Replacements in a nanobody binder for a CheW-like domain-containing protein

The target is a CheW-like domain-containing protein from unclassified Nitrospirota, and the binder is a nanobody; each chain is numbered sequentially from its first residue.

Target sequence: MAESTFVQDAPAAEEASLGFCTFQIGGEFYGLDIVLVQEVIRSQKVFPVPTTPPYVLGVINLRGTIIPIVDIKRVLMQTPWRETPDTRLLILQQDQTLVGWAVDAVGDIAWLPVSRVEPFQTRRDEPGFKYVDRIGKVSEQTALALVDGPRLIADLRIRG

Starting binder sequence: QVQLVETGGGLVQAGGSLRLSCAASGNTSNIFAMGWYRQAPGKQRELVAAILDTGWKFYADSVQGRFTISRDNAKNAVYLQMNSLTPEDTAVYFCNAATEAPGRPTIFLSYWGQGTQVTVSS

The predicted pose of the binder on its target:
């Protein structure tokens, strides 16, 4: 049957996009590549582990898997994280590495056209800004600081 | 190429329920996420719920606790159970699929259904 659909009224939106899980730290909006996210869970009791770096809050047991939890606010803003009712744990995986990031809130999933994602060049000396390498324009009024998740995960890995 | 077909929209009284269905066909092997967006007159299209290939489910704050997304992987179908509907839920609901672009695992292509009208009367 010949398709008489040579012209379509509503376009299939086939524009190339990047996907981000959005989250908040210290009132600022961030995005993390969605492919790294395994799940997002409510805060749980975190069990401290002696002699870990200050940004490691401890570990959780998630269905039999021990996962280190990182105070990502301390890493990005050098301000200690504080748990609230909105606190979420982003459970991330890159290759064989599982890690959790404690964040103040999780927002929407953002699918941004590649053209709305631009390199971010900063002259600031603050250590956390090396992990924000792009800006994502959600709208004319709203932008996300996009985190280099693979680099951050690798730099914060707990060595055995 | 992915084609999406929605069903289940309609008119319902406040407090009522509807179940939306969306079936994907065509080249479905690279679907990373499926979900529902909605657009009310004069508003921007907003994400309502999504389910990722990992099984993780996202819900907008406005629907959390009232809507449930689920997936049938064998049929490449996604469902949205909508309970406790209010007039603010009135919108055209669009099924969406995000597929991984060939050779570019962090690049996605979006496909959209034609939309199904949901009208919640007081």
């Amino acid at each position: 049957m010949a398709e008489s659909t040579f012209v379509q009224d509503a376009p299939a939106a086939e524009e190339a996009s990047l996907g981000f899980c959005t989250f908040q730290i210290g009132g600022e909006f961030y995005g993390l590549d969605i492919v790294l996210v395994q799940e997002v869970i409510r805060s749980q009791k975190v069990f401290p582990v002696p002699t870990t770096p200050p940004y490691v809050l401890g570990v959780i047991n998630l269905r039999g898997t021990i996962i280190p939890i990182v105070d990502i606010k301390r890493v990005l803003m050098q301000t200690p994280w504080r748990e609230t009712p909105d606190t979420r744990l982003l459970i991330l995986q890159q290759d064989q590495t599982l890690v959790g990031w404690a964040v103040d809130a999780v927002g929407d999933i953002a699918w941004l056209p590649v053209s709305r994602v631009e390199p971010f060049q900063t002259r600031r000396d603050e250590p956390g800004f090396k992990y924000v390498d792009r800006i994502g324009k959600v709208s004319e009024q709203t932008a996300l600081a996009l985190v280099d998740g693979p680099r951050l995960i690798a730099d914060l890995r707990i060595r055995g | 190429q992915v084609q999406l077909v929605e069903t289940g929209g309609g008119l319902v009284q406040a407090g009522g329920s509807l179940r939306l269905s969306c079936a994907a066909s065509g080249n479905t092997s690279n679907i990373f996420a499926m979900g529902w967006y909605r657009q009310a007159p004069g508003k921007q299209r907003e994400l309502v719920a999504a389910i990722l290939d990992t099984g993780w489910k996202f819900y907008a704050d406005s629907v959390q606790g009232r809507f449930t997304i689920s997936r049938d992987n064998a049929k490449n179908a996604v469902y949205l159970q909508m309970n406790s509907l209010t007039p603010e839920d009135t919108a055209v609901y669009f099924c969406n699929a995000a597929t991984e672009a060939p050779g570019r695992p962090t690049i996605f292509l979006s496909y959209w259904g034609q939309g199904t009208q949901v009208t919640v009367s007081s």

Every structure and every effect on binding described here is computed, a reasonable estimate from a prediction model, and none has been measured.

1. Design 1 makes a single replacement in CDR2 of the starting binder, T54->N. The old threonine hydrogen-bonds through its side chain to the backbone of the target's Q38. The new design is superior by the score and becomes the incumbent, the best design so far, against which the next is judged. N54 now hydrogen-bonds to the backbone of the target's V37 instead. Asparagine's longer, polar side chain probably suits this exposed stretch of target backbone, though one hydrogen bond has simply been exchanged for another.

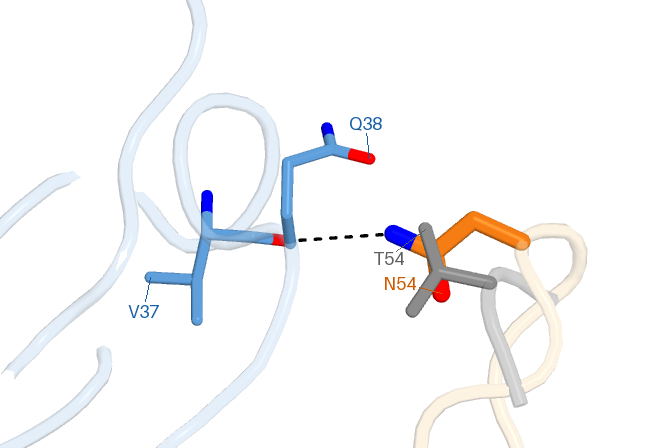
Close-up of T54->N, with the old side chain gray, the new one orange, and the target's V37 and Q38 blue. These views use one predicted model apiece and draw its polar contacts as dashes; the text follows the consensus of the predictions, so the two can differ.

2. Design 2 carries F58->H, also in CDR2. In the incumbent, F58 lies against the target's D108 and I109, its ring covering the greasy side chain of I109. The replacement is predicted to bind far more weakly, so the incumbent stays. The model cannot place this variant reliably on the target, which leaves no new contacts to read. A likely reason is that histidine, though aromatic, is smaller and more polar than phenylalanine and covers I109 less well.

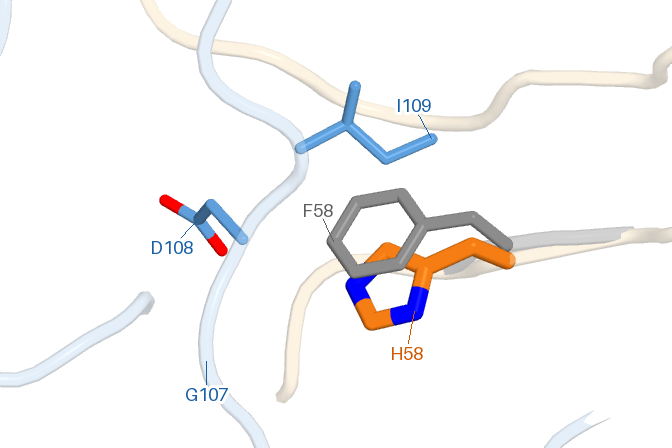
Close-up of F58->H, laid onto the earlier design's pose, with the target's G107, D108 and I109.

3. Design 3 combines F58->Y in CDR2 with A98->K and T106->L in CDR3. F58 rests on the target's D108 and I109, A98 sits against W111 of the target, and T106 only grazes S17 and L18. Together the three are expected to enhance affinity, and this design is the new incumbent. Y58 keeps both neighbors and adds a hydrogen bond to D108; K98 still lies along W111; L106 now reaches the target's V35. Some contacts elsewhere disappear, including those of the binder's Y37 and R45 with A10. Tyrosine's hydroxyl offers a plausible gain beside an acidic residue, but the three replacements cannot be credited separately.

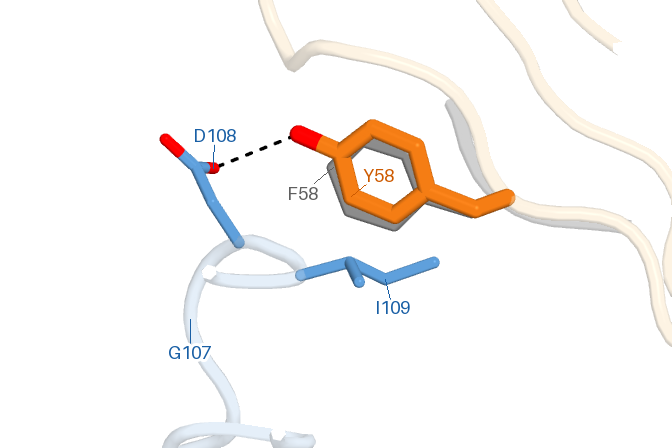
Close-up of F58->Y, with the target's G107, D108 and I109.

4. Design 4 tests F108->L in CDR3. F108 is anchored by a backbone-to-backbone hydrogen bond with the target's S17, while its ring sits against V35 and W111. The change is predicted to weaken binding severely, and the incumbent is kept. No reliable placement on the target emerges. Leucine is just as greasy but has no flat ring, so the likely lesson is that aromatic surface matters here, beyond mere water-avoidance.

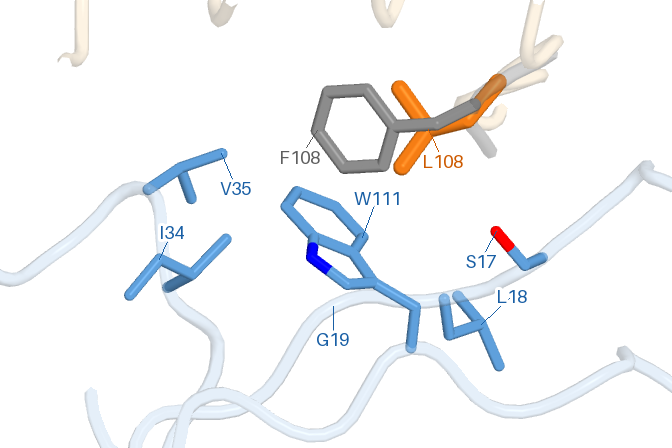
Close-up of F108->L, laid onto the earlier design's pose, with the target's S17, L18, G19, I34, V35 and W111.

5. Design 5 replaces a CDR2 residue, L52->P. The leucine reaches across to the target's I34, one greasy side chain against another. This design is inferior by a wide margin on the score, and the incumbent stands. P52 has no lasting contact with the target, and the whole binder settles in a different position. Proline is smaller and stiffens the backbone, so it probably both gives up the contact and disturbs the loop.

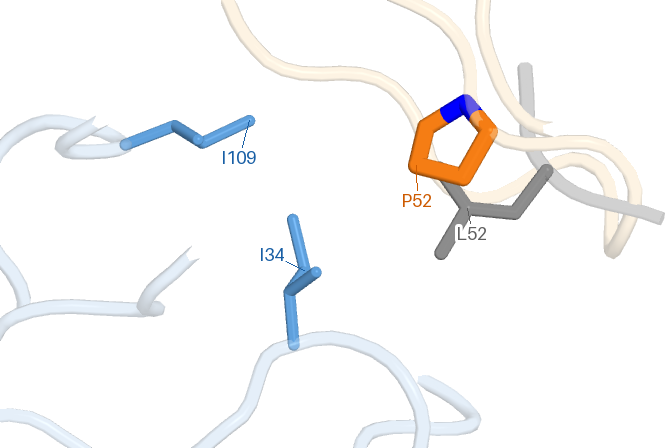
Close-up of L52->P, with the target's I34 and I109.

6. Design 6 returns to the CDR3 phenylalanine with F108->D. The residue being replaced pairs with the target's S17 through its backbone and covers V35 and W111 with its ring. Affinity is expected to be greatly reduced, and the incumbent remains. Again the model finds no trustworthy placement. Aspartate brings a negative charge to a spot lined by greasy target side chains, which is a likely reason for the failure.

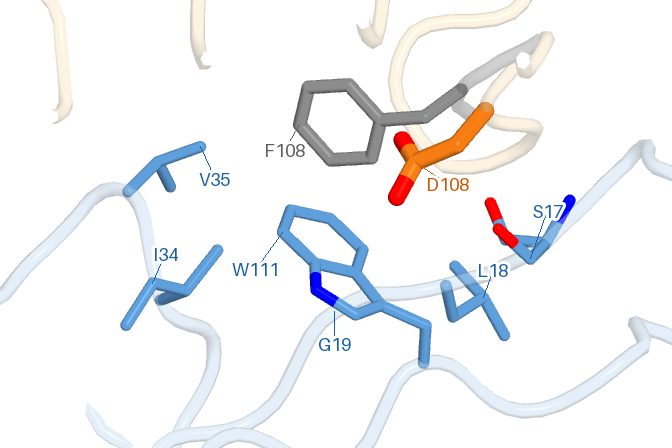
Close-up of F108->D, laid onto the earlier design's pose, with the target's S17, L18, G19, I34, V35 and W111.

7. Design 7 joins N54->Y and Y58->F in CDR2 with S110->T in CDR3. N54 hydrogen-bonds to the backbone of V37, Y58 bonds to D108 while resting on D108 and I109, and S110 just grazes E15, all on the target. The trio is predicted to bind worse, so nothing is carried forward. Y54 actually gains contacts, with hydrogen bonds to the backbone of I34 and V37, and T110 now sits against E14. F58 keeps its two neighbors but loses the hydrogen bond to D108. That loss may contribute, although the combination does not prove it.

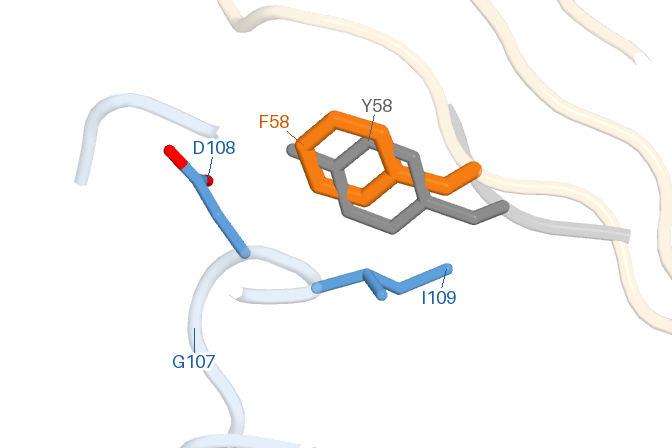
Close-up of Y58->F, with the target's G107, D108 and I109.

8. Design 8 changes only S110->V, near the end of CDR3. The serine has little more than a glancing touch on the target's E15. Even so, the replacement is predicted to weaken binding by a large amount, and the incumbent is retained. V110 makes faint touches on A12, E15 and S17, the binder shifts on the target, and the neighboring L109 loses its hold on A16. Valine adds bulk and removes a polar hydroxyl, either of which might disturb this stretch; the contacts alone do not settle it.

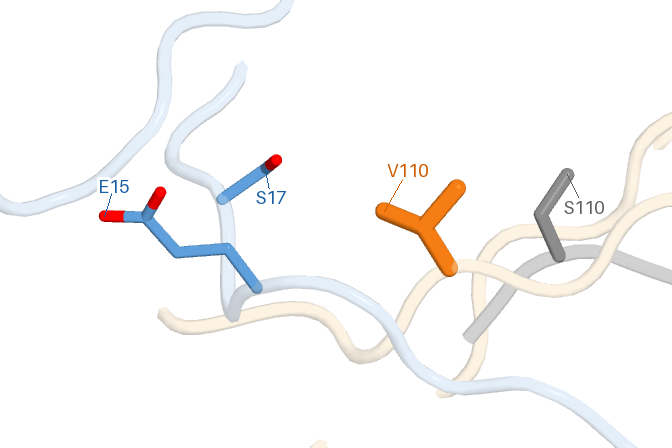
Close-up of S110->V, with the target's E15 and S17.

9. Design 9 brings four replacements: N54->S in CDR2, and E100->D, L106->N and I107->T in CDR3. N54 bonds to the backbone of the target's V37, L106 lies on V35, I107 covers A16 and L18, and E100 has no lasting contact. The result is predicted to bind about as tightly as the incumbent, which therefore stays. S54 bonds to the backbone of Q38, N106 still rests on V35, T107 keeps L18 but not A16, and D100 remains free of the target. The set appears tolerated as a whole, though gains and losses within it could be cancelling.

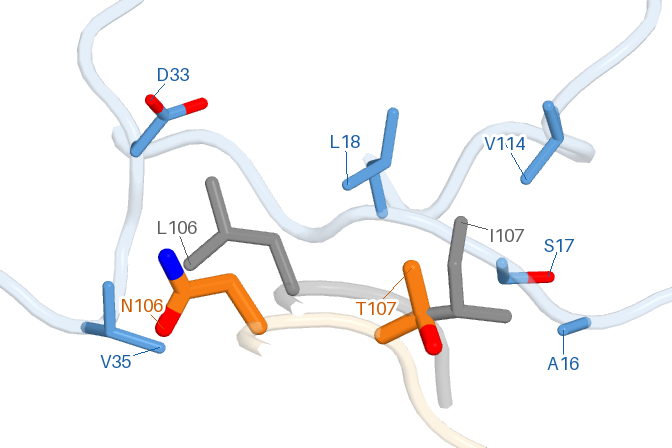
Close-up of L106->N and I107->T, with the target's A16, S17, L18, D33, V35 and V114.

10. Design 10 combines F32->D in CDR1, N54->P in CDR2, and L109->K and Y111->W in CDR3. F32 nestles against the target's I34, V35 and W111; N54 bonds to the backbone of V37; L109 touches A16; the binder's Y111 has no lasting contact. This group is expected to reduce affinity sharply, and the incumbent holds. D32 loses all steady contact, P54 merely rests on Q38, K109 moves to E14, and the binder's W111 touches nothing lasting. A few other binder residues gain contacts without rescuing the design. Putting a charge where F32 met greasy side chains is a likely contributor, but not an isolated one.

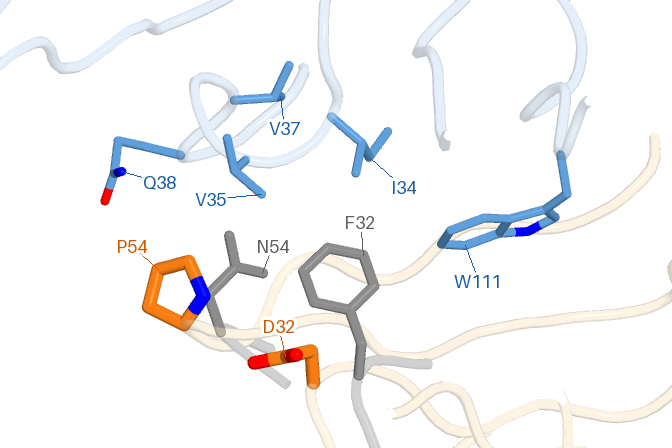
Close-up of F32->D and N54->P, with the target's I34, V35, V37, Q38 and W111.

11. Design 11 is a single CDR3 replacement, K98->Q. The lysine lies along the target's W111. By the score the new design is level with the incumbent, which is kept. Q98 also rests on W111, and the binder's framework picks up contacts with the target's A10, P11 and D9, while F108 loses V35. Both side chains are long enough to cover the tryptophan, which suggests that lysine's positive charge is not essential here.

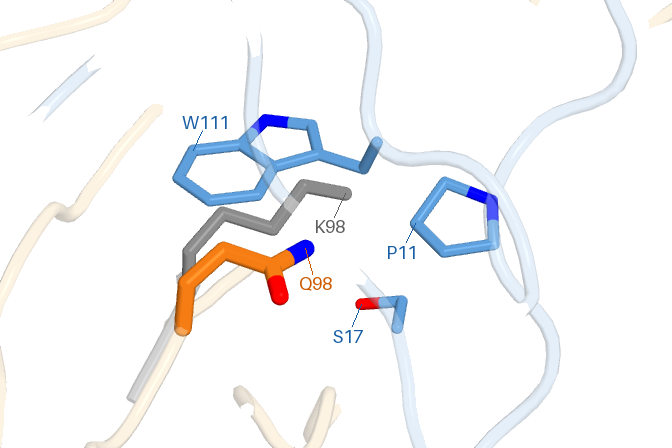
Close-up of K98->Q, with the target's P11, S17 and W111.

12. Design 12 makes four CDR3 replacements: T99->V, A101->V, L106->N and I107->T. T99 and A101 have no lasting contact with the target, L106 sits on V35, and I107 covers A16 and L18. The combination is predicted to strengthen binding and becomes the incumbent. N106 now pairs backbone to backbone with the target's G19, and its side chain hydrogen-bonds to D33 and to the backbone of G19 and I34. T107 keeps only L18, and the two valines still touch nothing. Asparagine's polar side chain can form bonds that leucine's cannot, a likely advantage. Yet design 9 held the same N106 and T107 without these bonds and without a gain, so the source of the improvement stays open.

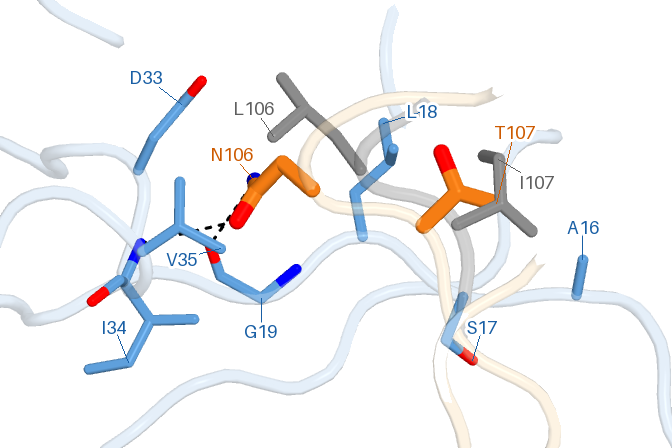
Close-up of L106->N and I107->T, with the target's A16, S17, L18, G19, D33, I34 and V35.

13. Design 13 groups F32->W in CDR1, Y58->M in CDR2 and P105->N in CDR3. F32 covers the target's I34, V35 and W111, Y58 bonds to D108 and rests on D108 and I109, and P105 brushes L18. The group is predicted to bind more weakly, leaving the incumbent in place. W32 keeps all three neighbors, whereas M58 retains only I109, and contacts made by A33, W56 and N106 thin out. Methionine lacks both the ring and the hydroxyl of tyrosine, a probable but unisolated cost.

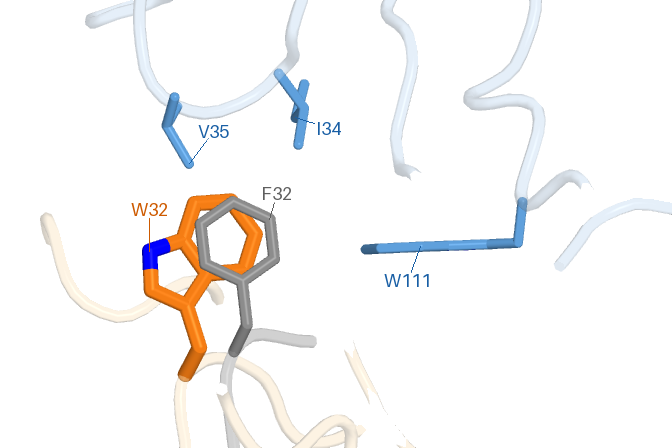
Close-up of F32->W, with the target's I34, V35 and W111.

14. Design 14 pairs Y58->L in CDR2 with N106->I and F108->Y in CDR3. Y58 bonds to the target's D108, N106 holds its hydrogen bonds to G19, D33 and I34, and F108 joins S17 through its backbone while covering I34 and W111. The three together are inferior by the score, and the incumbent stays. L58 keeps only I109, and I106 falls back to a faint touch on L18. Y108 preserves the old contacts and adds L18. The greasy I106 cannot replace the side-chain hydrogen bonds, so that loss is a likely factor, alongside the change at 58.

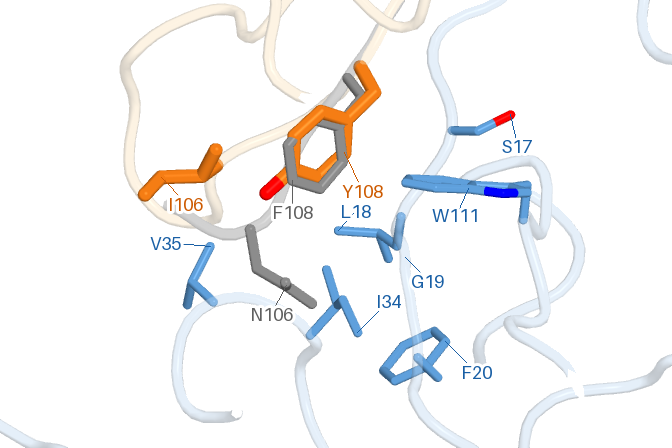
Close-up of N106->I and F108->Y, with the target's S17, L18, G19, F20, I34, V35 and W111.

15. Design 15 replaces four aromatic residues: F32->L in CDR1, W56->F and Y58->I in CDR2, and F108->L in CDR3. F32 covers the target's I34, V35 and W111; W56 spans V37, E39, V40 and I109; Y58 engages D108 and I109; F108 holds S17, I34 and W111. The design is predicted to bind far worse, and the incumbent is unchanged. L32 keeps only V35, F56 only V40 and I58 only I109, while L108 loses I34. The binder also shifts. Shrinking so much aromatic surface at once is the likely reason, with no way to divide the blame.

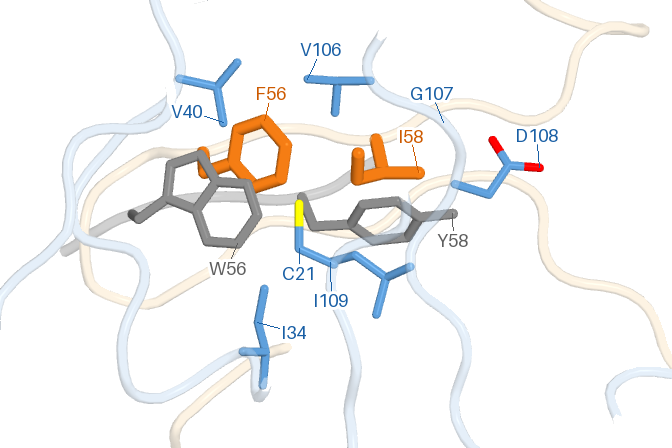
Close-up of W56->F and Y58->I, with the target's C21, I34, V40, V106, G107, D108 and I109.

16. Design 16 isolates one CDR2 position with Y58->W. The tyrosine hydrogen-bonds to the target's D108 and rests on D108 and I109. Predicted binding is essentially unchanged, so the incumbent remains. W58 still lies on both residues and trades the bond to D108 for one to the backbone of G107. Another large aromatic side chain with a polar group seems to serve equally well.

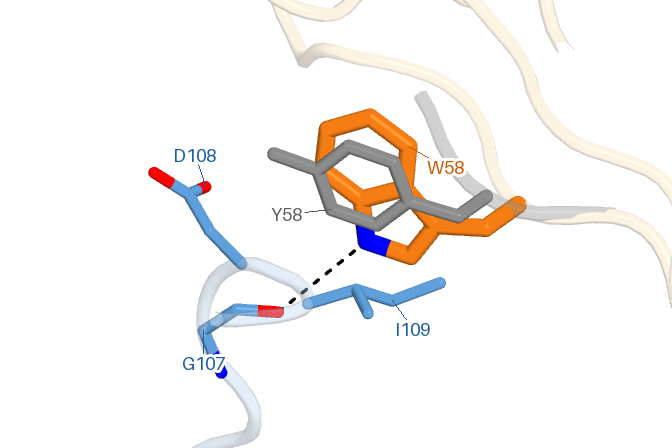
Close-up of Y58->W, with the target's G107, D108 and I109.

17. Design 17 places F108->L in the present incumbent, whose CDR3 differs from the one used in design 4. F108 pairs with the backbone of the target's S17 and covers I34 and W111. Affinity is expected to drop steeply, and the incumbent stands. This time the variant can be placed: L108 keeps S17 and W111 but loses I34. Nearby, A33 leaves W111 and N106 gives up part of its hold on G19. The missing aromatic ring is again the likely cause.

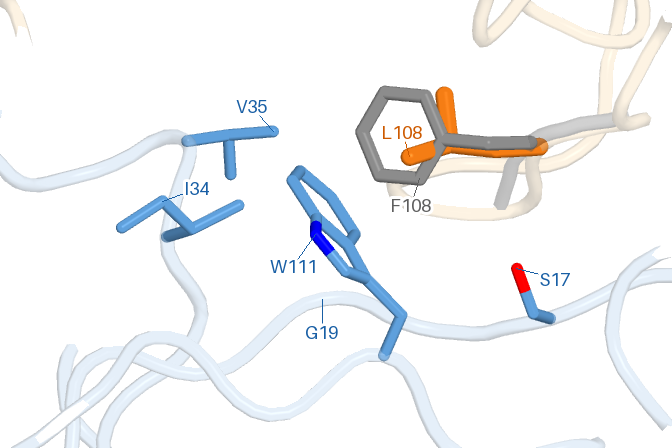
Close-up of F108->L, with the target's S17, G19, I34, V35 and W111.

18. Design 18 makes the CDR3 replacement T107->L. The threonine sits against the target's L18. The outcome is predicted to be about equal to the incumbent, which is retained. L107 covers A16 as well as L18, and F108 gains a contact with G19. The larger greasy side chain touches more of the target without a predicted benefit, and the contacts do not explain why.

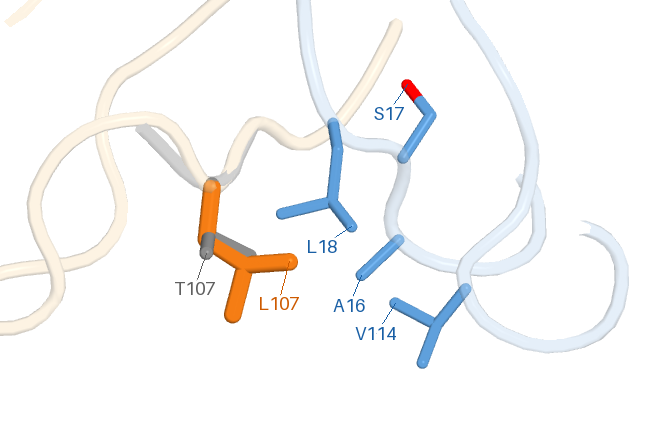
Close-up of T107->L, with the target's A16, S17, L18 and V114.

The best design overall is design 12, which is predicted to bind far more tightly than the starting binder. It carries T54->N, F58->Y, A98->K, T99->V, A101->V, T106->N and I107->T.

Best binder sequence: QVQLVETGGGLVQAGGSLRLSCAASGNTSNIFAMGWYRQAPGKQRELVAAILDNGWKYYADSVQGRFTISRDNAKNAVYLQMNSLTPEDTAVYFCNAKVEVPGRPNTFLSYWGQGTQVTVSS

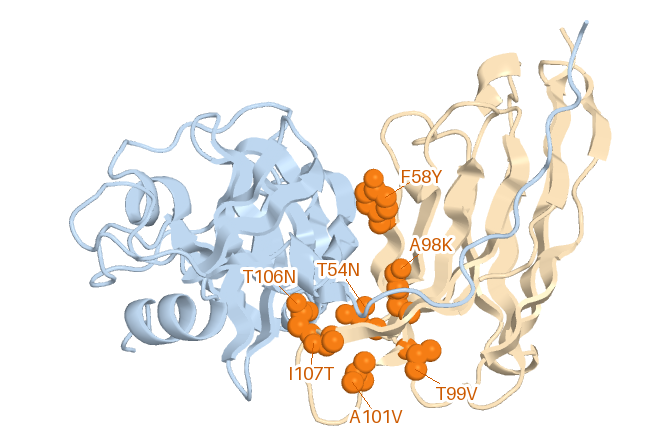
The whole complex, with the target pale blue, the binder pale orange, and the side chains that differ from the start shown as orange spheres.

What this target wants from a binder

The predictions favor a greasy, largely aromatic core edged with a few hydrogen bonds. Binder position 108 is the clearest case: phenylalanine covers the target's I34 and W111, and leucine or aspartate alone is predicted to be very costly. F32 and W56 also cover greasy target surface and are best kept, though their replacements were tried only in combinations.

Position 58 favors a large aromatic side chain that can also hydrogen-bond, either tyrosine or tryptophan. Histidine there fares badly, and the smaller or non-aromatic greasy choices appear only in weaker combinations. Position 52 favors leucine against the target's I34, and proline should be avoided.

At the edges, asparagine suits position 54, where it bonds to target backbone. Asparagine at 106 can reach G19, D33 and I34, but its own share of the gain is unproven. Position 98 accepts lysine or glutamine along the target's W111, and position 107 accepts threonine or leucine. Serine at 110 is best left alone, since valine is predicted to be damaging despite the serine's faint contact.